Designing a minibinder against a spider transposon Pol polyprotein

The target is the retrovirus-related Pol polyprotein from transposon TNT 1-94 of the spider Araneus ventricosus, and the sequence used here may be a single domain of it. The site is a mostly helical surface, with a few residues contributed by loops.

Target sequence: MDVSRLQVKPLSGECDWPLWRYKINFVLNYHTDTLEVVEGKLEKPSQPPEGANEATFEKYKKVLMCYKKANTCAMMVLTNSMTEETMRNIMRFENAREVWLELHKLYEATSDNQLYNMYAFFSF

Starting binder, 66 residues: MTRLERALREVERKIDAMPDPNFGLELMDELAAANRAYLRGEGTDEEARRFIASLRRIERKIEARQ

Predicted complex (target, then binder):
């Protein structure tokens, strides 16, 4: 499957959130470590203490490169899938984990209430 | 994936191939900064050209080191 051709409608509001989140998960997962950064499973590594050996610094630099690549990709994927209005709510953040958490604060709680009201309406 | 996303990923691949990890990390910071500058704009053709120019500048630094 060519994930580069997966169309994700720009996130503009609460009604778009469940489908947008579902689709964006596939796009993020296509790229190495990108979903893991967004989910907080891959974190920016702490710099080793000054006296650490060369092997420790080499490992740190390798993990740091993986994190920076994944975070850059995640930022591009997330922000390319937003309207300018949504972008304004999250543009203060420089890492994808913070953007992801903010989107959940903005849309998931409200979207859950709207879905609940819809289901309650149709059930009667 | 967009044309610009593909271009960014190609430059990342070239950075990842660099044998000096400190130089690779510096180039990755430059790439991330170029990406952020593009994302803060309105997505105009001029902004896209500036982004591509930034990618080409990074590539020239890689070529000069080899």
């Amino acid at each position: 499957m060519d994930v580069s051709r997966l169309q994700v409608k720009p996130l503009s509001g609460e009604c778009d959130w469940p489908l947008w989140r579902y689709k964006i998960n596939f796009v993020l997962n296509y790229h190495t470590d990108t979903l893991e950064v967004v989910e907080g499973k891959l974190e920016k590594p702490s710099q080793p203490p000054e006296g650490a050996n060369e092997a420790t610094f080499e490992k740190y630099k390798k993990v740091l490169m993986c994190y920076k690549k994944a975070n850059t990709c995640a930022m591009m994927v997330l922000t390319n899938s937003m309207t300018e209005e949504t972008m304004r709510n999250i543009m203060r953040f420089e890492n994808a984990r913070e953007v992801w958490l903010e989107l959940h604060k903005l849309y998931e709680a409200t979207s859950d209430n709207q879905l609940y009201n819809m289901y309650a309406f149709f059930s009667f | 994936m967009t044309r610009l996303e593909r271009a960014l990923r190609e430059v990342e691949r070239k950075i990842d191939a660099m044998p000096d990890p400190n130089f690779g990390l510096e180039l990755m910071d430059e790439l991330a900064a170029a990406n952020r500058a593009y994302l803060r704009g309105e997505g105009t053709d001029e902004e896209a050209r500036r982004f591509i120019a930034s990618l080409r500048r990074i590539e020239r630094k890689i070529e000069a080191r080899q």

All structures and effects on binding described here are computed rather than measured, and they may be mistaken. Each candidate adds substitutions to the baseline, meaning the best design so far, and is compared with it. Substitutions are always in the binder. The first baseline is the starting design, which has no reliable predicted placement on the target.

What happens with L25I/E42D, which moves a side-chain branch in the second helix and shortens an acidic loop residue? The candidate scores below the baseline and is dropped. Neither design settles convincingly on the target, so contacts cannot explain the difference. Even substitutions that preserve charge and hydrophobic character can carry a cost.

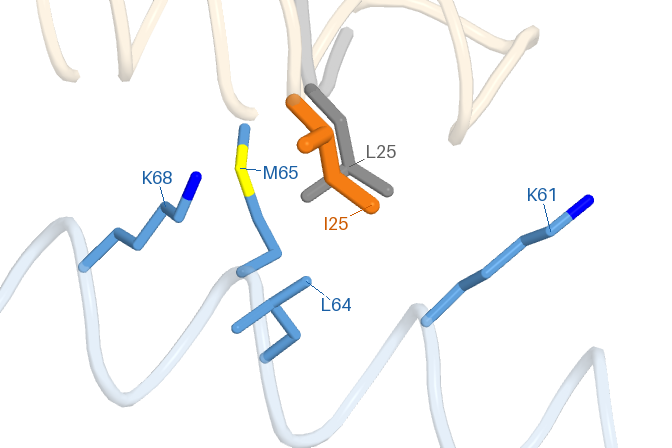
L25I is shown near target K61, L64, M65 and K68, with the old side chain in gray, the new one in orange and the target's residues in blue. Dashes in these pictures mark polar contacts in a single prediction; the description keeps to bonds found in a majority of the models.

How does M1Y/L25E fare, with an aromatic ring at the start of the chain and an acid in the second helix? It is a poorer predicted binder and is set aside. Exchanging leucine for glutamate puts a charge where there was only hydrocarbon, but with the placement still uncertain, this candidate alone cannot show which substitution matters.

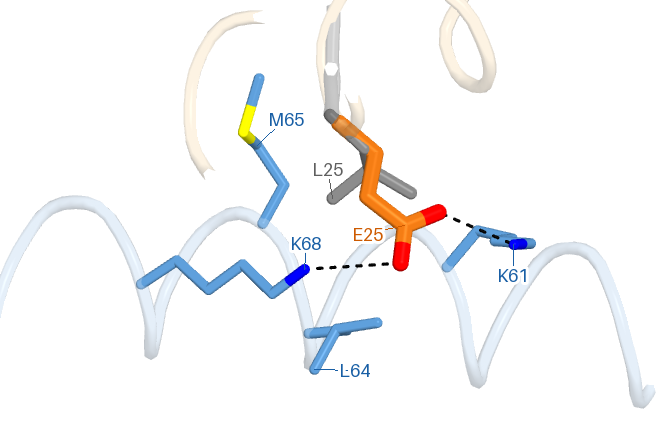
L25E is shown with target K61, L64, M65 and K68.

What do the valines of P21V/N35V do in the second helix? They leave predicted binding about the same, and neither is kept. One replaces a rigid proline and the other a polar amide, yet the binder still finds no well-defined position on the target.

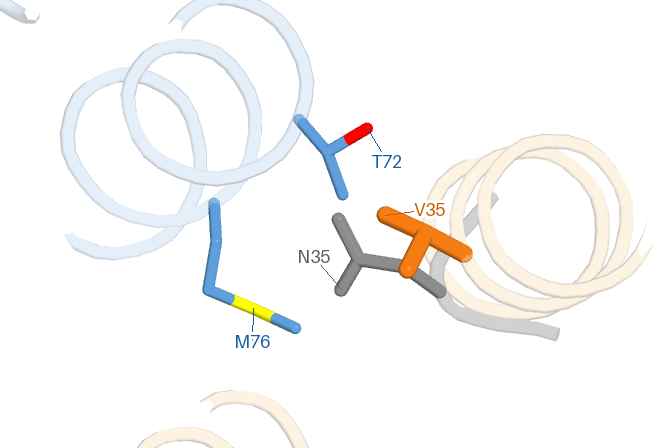
N35V appears beside target T72 and M76.

In the first helix, how does E5Q/D16E compare, removing one negative charge and extending the reach of another? The pair is expected to reduce affinity, so the baseline stands. There are no dependable contacts before or after, and the loss cannot be assigned to either position.

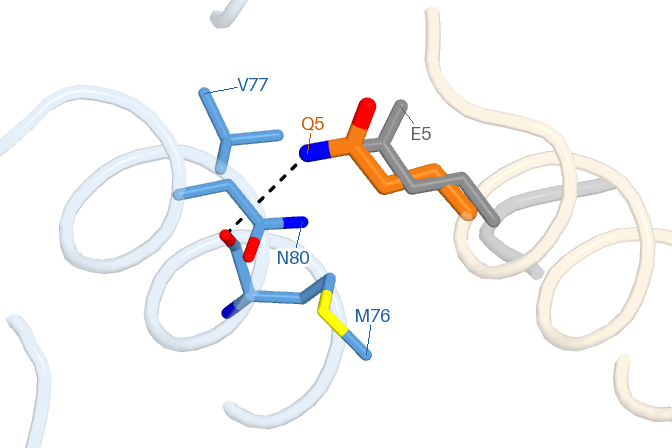
E5Q is drawn with target M76, V77 and N80.

What if D29Y exchanges a short acid in the second helix for a large aromatic residue? This is predicted to destabilize the complex and is discarded. As a single substitution, it shows that aspartate is preferred to tyrosine here. Without a trustworthy model of the interface, lost charge and added bulk remain equally plausible reasons.

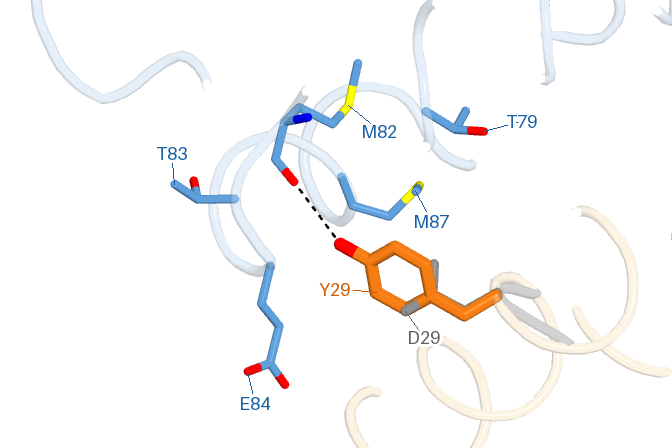
D29Y is shown near target T79, M82, T83, E84 and M87, with the old binder superimposed on the new pose.

What is the effect of E12W, which puts the largest aromatic side chain in the first helix? The candidate scores below the baseline, which keeps its glutamate. Tryptophan offers a broad surface for burial but needs a space that fits its rigid rings. Whether that is the difficulty is unclear, since the binder's position remains unresolved.

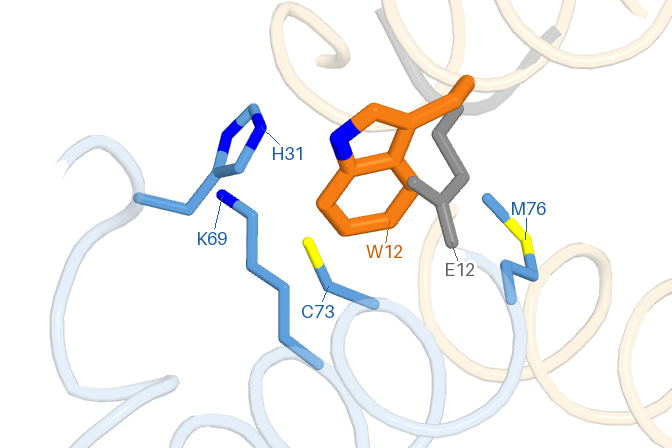
E12W is shown near target H31, K69, C73 and M76, with the old binder overlaid on the new pose.

Does it matter if R6M replaces a positive charge in the first helix with a flexible, nonpolar chain? Predicted affinity is essentially unchanged, and the substitution is not adopted. Neither version docks reliably, so the result says little about what this position would do in a settled complex.

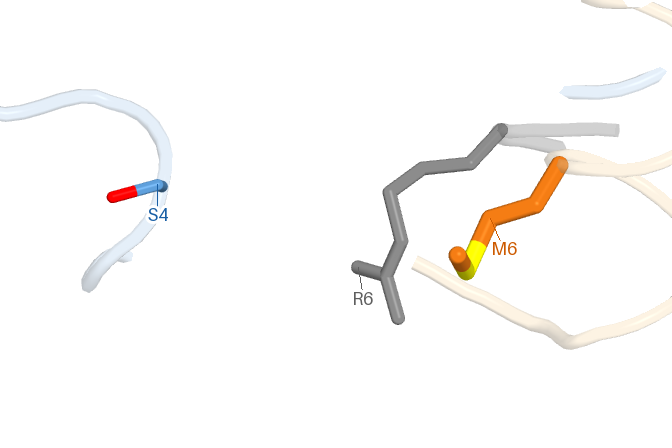
R6M is drawn with target S4.

What does M1Y do by itself, in the loop that begins the chain? It scores level with the baseline and is left behind, again with no clear binding arrangement. It does help interpret M1Y/L25E: since the tyrosine alone is neutral, L25E is the likelier cause of that earlier loss.

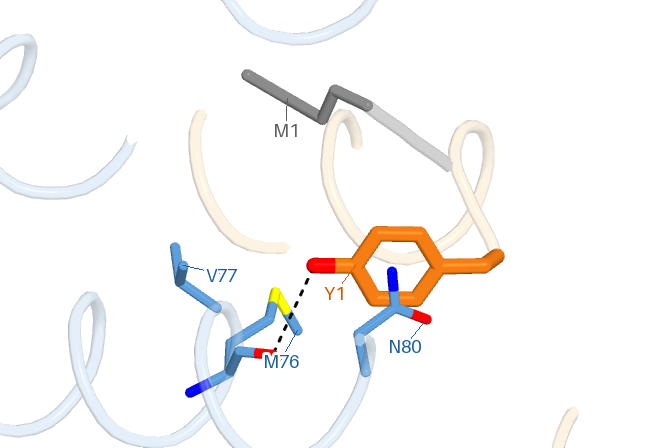
M1Y appears near target M76, V77 and N80, with the old binder superimposed on the new pose.

How does the design respond to M28K/F51V, which adds a charge to the second helix and shrinks a hydrophobic residue in the third? It becomes a poorer predicted binder, and both substitutions are rejected. Removing large nonpolar side chains can weaken either a helical bundle or its interface, but no reliable contacts are available to tell these apart.

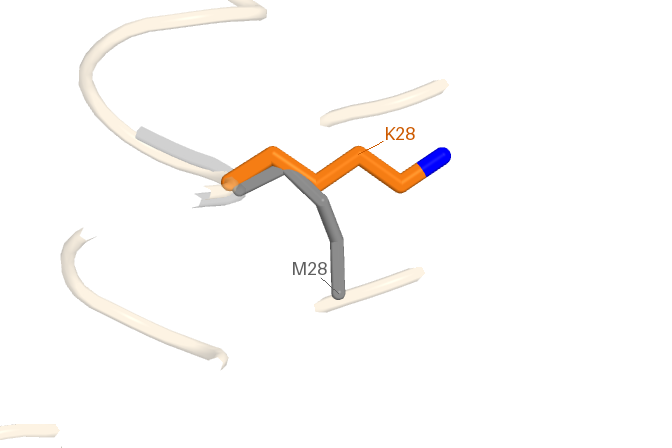
M28K is shown with the old binder overlaid on the new pose and no target residue near enough to draw.

What about L25I/R36K, pairing the isoleucine with an exchange of one basic residue for another in the same helix? This is expected to reduce affinity and is not retained. The placement stays uncertain. Every candidate that replaces binder L25 has now lost ground, which suggests that leucine suits the position, although each also carries a second substitution.

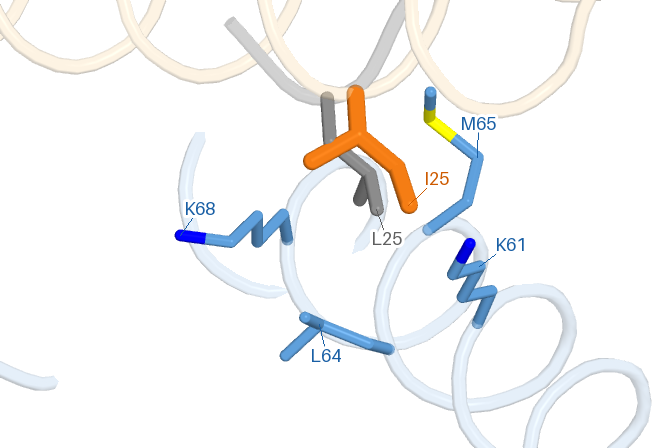
L25I is drawn with target K61, L64, M65 and K68.

What follows from L8S/E42Y, with a small polar residue in the first helix and an aromatic one in the loop after the second? The candidate scores above the starting design and becomes the baseline. The binder now has a credible position on the target, where its Y42 rests against target E84 and R88 and its S8 just grazes target M76.

A tyrosine ring can lie along the side chains of glutamate and arginine, whereas the former glutamate might have been repelled by target E84. That makes Y42 an appealing explanation, but the substitutions arrive together and neither can take sole credit.

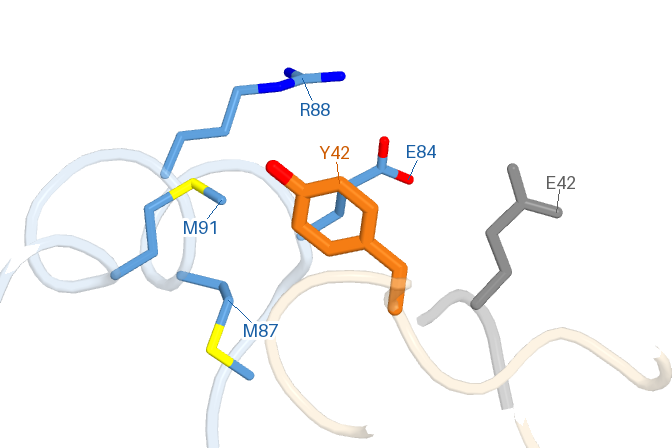
E42Y is shown with target E84, M87, R88 and M91.

On this baseline, what does E12I do by putting a branched hydrophobic residue in the first helix? It is predicted to stabilize the complex greatly and is carried forward. Binder E12 lies against target K69, and I12 keeps that partner. Elsewhere, binder E5 and S8 come to rest on target M76, while binder N35 leaves it and binder R40 loses its hydrogen bond to the backbone of target M91.

Removing an acid next to a lysine may seem unpromising, but lysine has a long hydrocarbon stem beneath its charged tip. Isoleucine plausibly fits that stem and lets the first helix seat better. Hydrophobicity alone may not suffice, given the loss with E12W, though that substitution was made in the starting design.

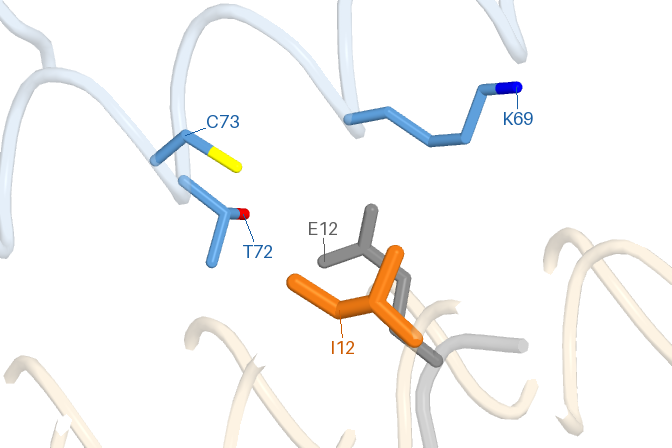
E12I is drawn with target K69, T72 and C73.

What happens when D16N/R36F neutralizes an acid in the first helix and a base in the second? The result is a far poorer predicted binder, and it is discarded. In the baseline, binder D16 forms a salt bridge with target K69, and binder R36 forms one with target E94, each also packing against its partner. Neither replacement can make such a charge pair, and the binder no longer has a dependable placement. The bridges probably help hold it in register, although their separate contributions are unknown.

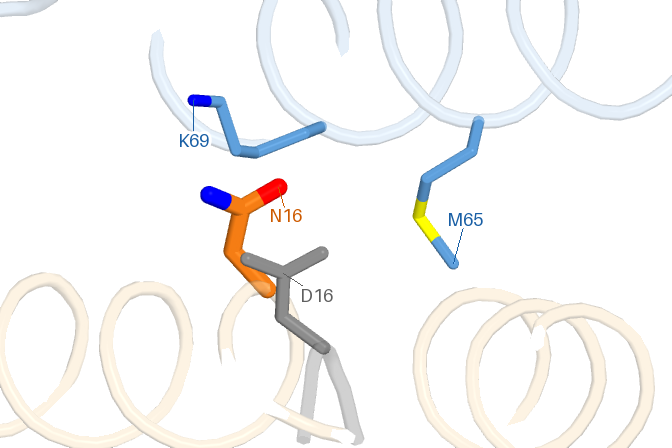
D16N appears with target M65 and K69.

How does L4A/R40N compare, shortening a side chain in each of the first two helices? Expected affinity stays about the same, so the baseline is unchanged. Binder L4 only brushes target M76, and A4 has no persistent target contact. Binder N40 sits against target M91 more fully than R40 does, and binder R36 gains hydrogen bonds to the backbone of target M91 and F93. These positions may be tolerant, or gains and losses may cancel. Either way, added contacts do not guarantee a better design.

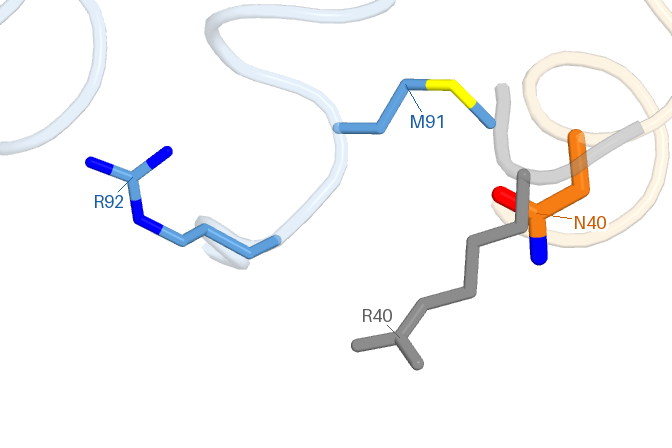
R40N is shown beside target M91 and R92.

What does D29E do, keeping the charge in the second helix while adding a methylene group? It scores far below the baseline and is dropped. The salt bridge to target K68 survives, but the binder shifts. Its I12 gains contact with target C73 and M76, and its L31 with M76. Meanwhile binder E5 and S8 come away from target M76, and E5 loses its hydrogen bond to target N80.

One reading is that maintaining the bridge with a longer side chain displaces the rest of the interface. Together with D29Y, this suggests that the position calls for a short acid.

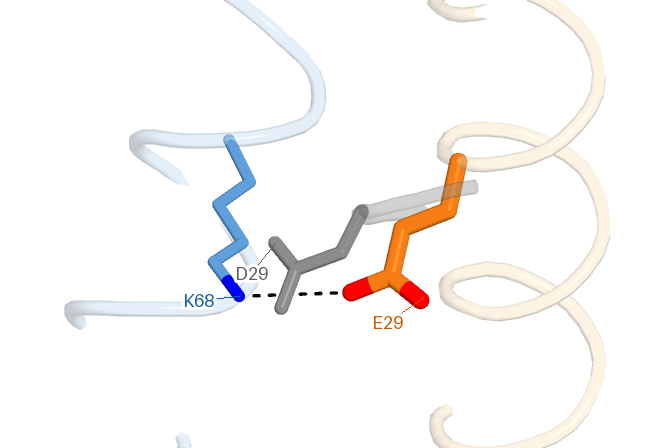
D29E is drawn with target K68.

What comes of P21I/L39I, which places an isoleucine toward each end of the second helix? The pair is expected to enhance affinity and joins the baseline. Binder P21 has no lasting contact with the target, whereas I21 lies against target K61 and K62. At the other end, binder L39 touches target T79, M87, I90 and M91, and I39 retains only T79 and M91. Binder E5 also loses its packing with target M76 and its hydrogen bond to target N80.

New packing along the lysine stems may outweigh these losses, but neither substitution is tested alone. The neutral result of P21V/N35V in the starting design also cautions against assuming that any hydrophobic residue at position 21 will help.

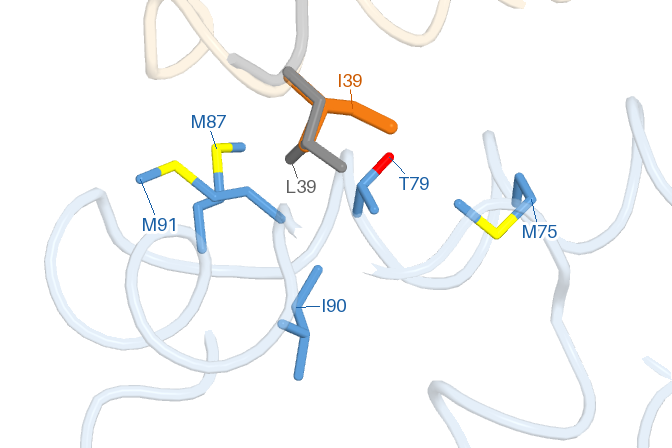
L39I is shown with target M75, T79, M87, I90 and M91.

This last candidate is the best design overall. It carries L8S/E12I/P21I/L39I/E42Y, scores far above the starting design and has a confidently predicted interface.

Final binder: MTRLERASREVIRKIDAMPDINFGLELMDELAAANRAYIRGYGTDEEARRFIASLRRIERKIEARQ

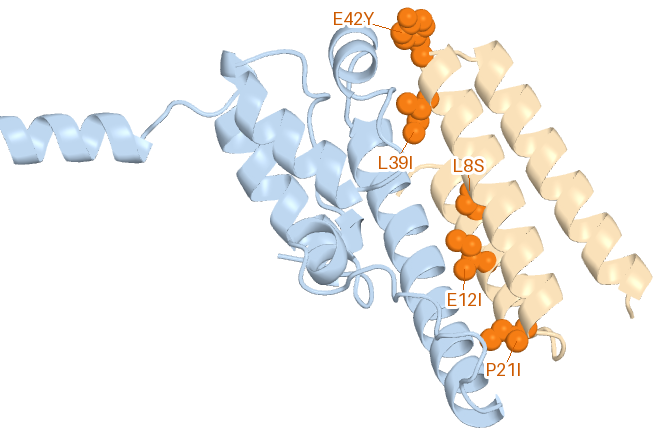
The whole final complex is shown with the target in pale blue, the binder in pale orange and the side chains that differ from the start as orange spheres.

The predictions favor a binder that lays nonpolar side chains along the target's lysine-rich helical surface. Binder I12, the clearest single gain, meets target K69, and binder I21 meets target K61 and K62. Binder L25 covers target K61, L64, M65 and K68, while binder M28 lies on target M65, K68 and K69. Short acids complement this packing, with binder D16 paired to target K69 and binder D29 to target K68. Hydrogen bonds run from binder R9 to target H31 and from binder N22 to target K61.

Across the rest of the site, the favored design has a small S8 against target M76, a basic R36 beside target E94, a branched hydrophobic I39 on target T79 and M91, and an aromatic Y42 against target E84, R88 and M91, though the evidence for these comes from paired substitutions. The predictions argue against lengthening or enlarging binder D29 and against neutralizing D16 and R36 together. More tentatively, they discourage tryptophan at position 12 and any replacement of L25. On this target, they reward side chains whose length and shape fit as well as their charge.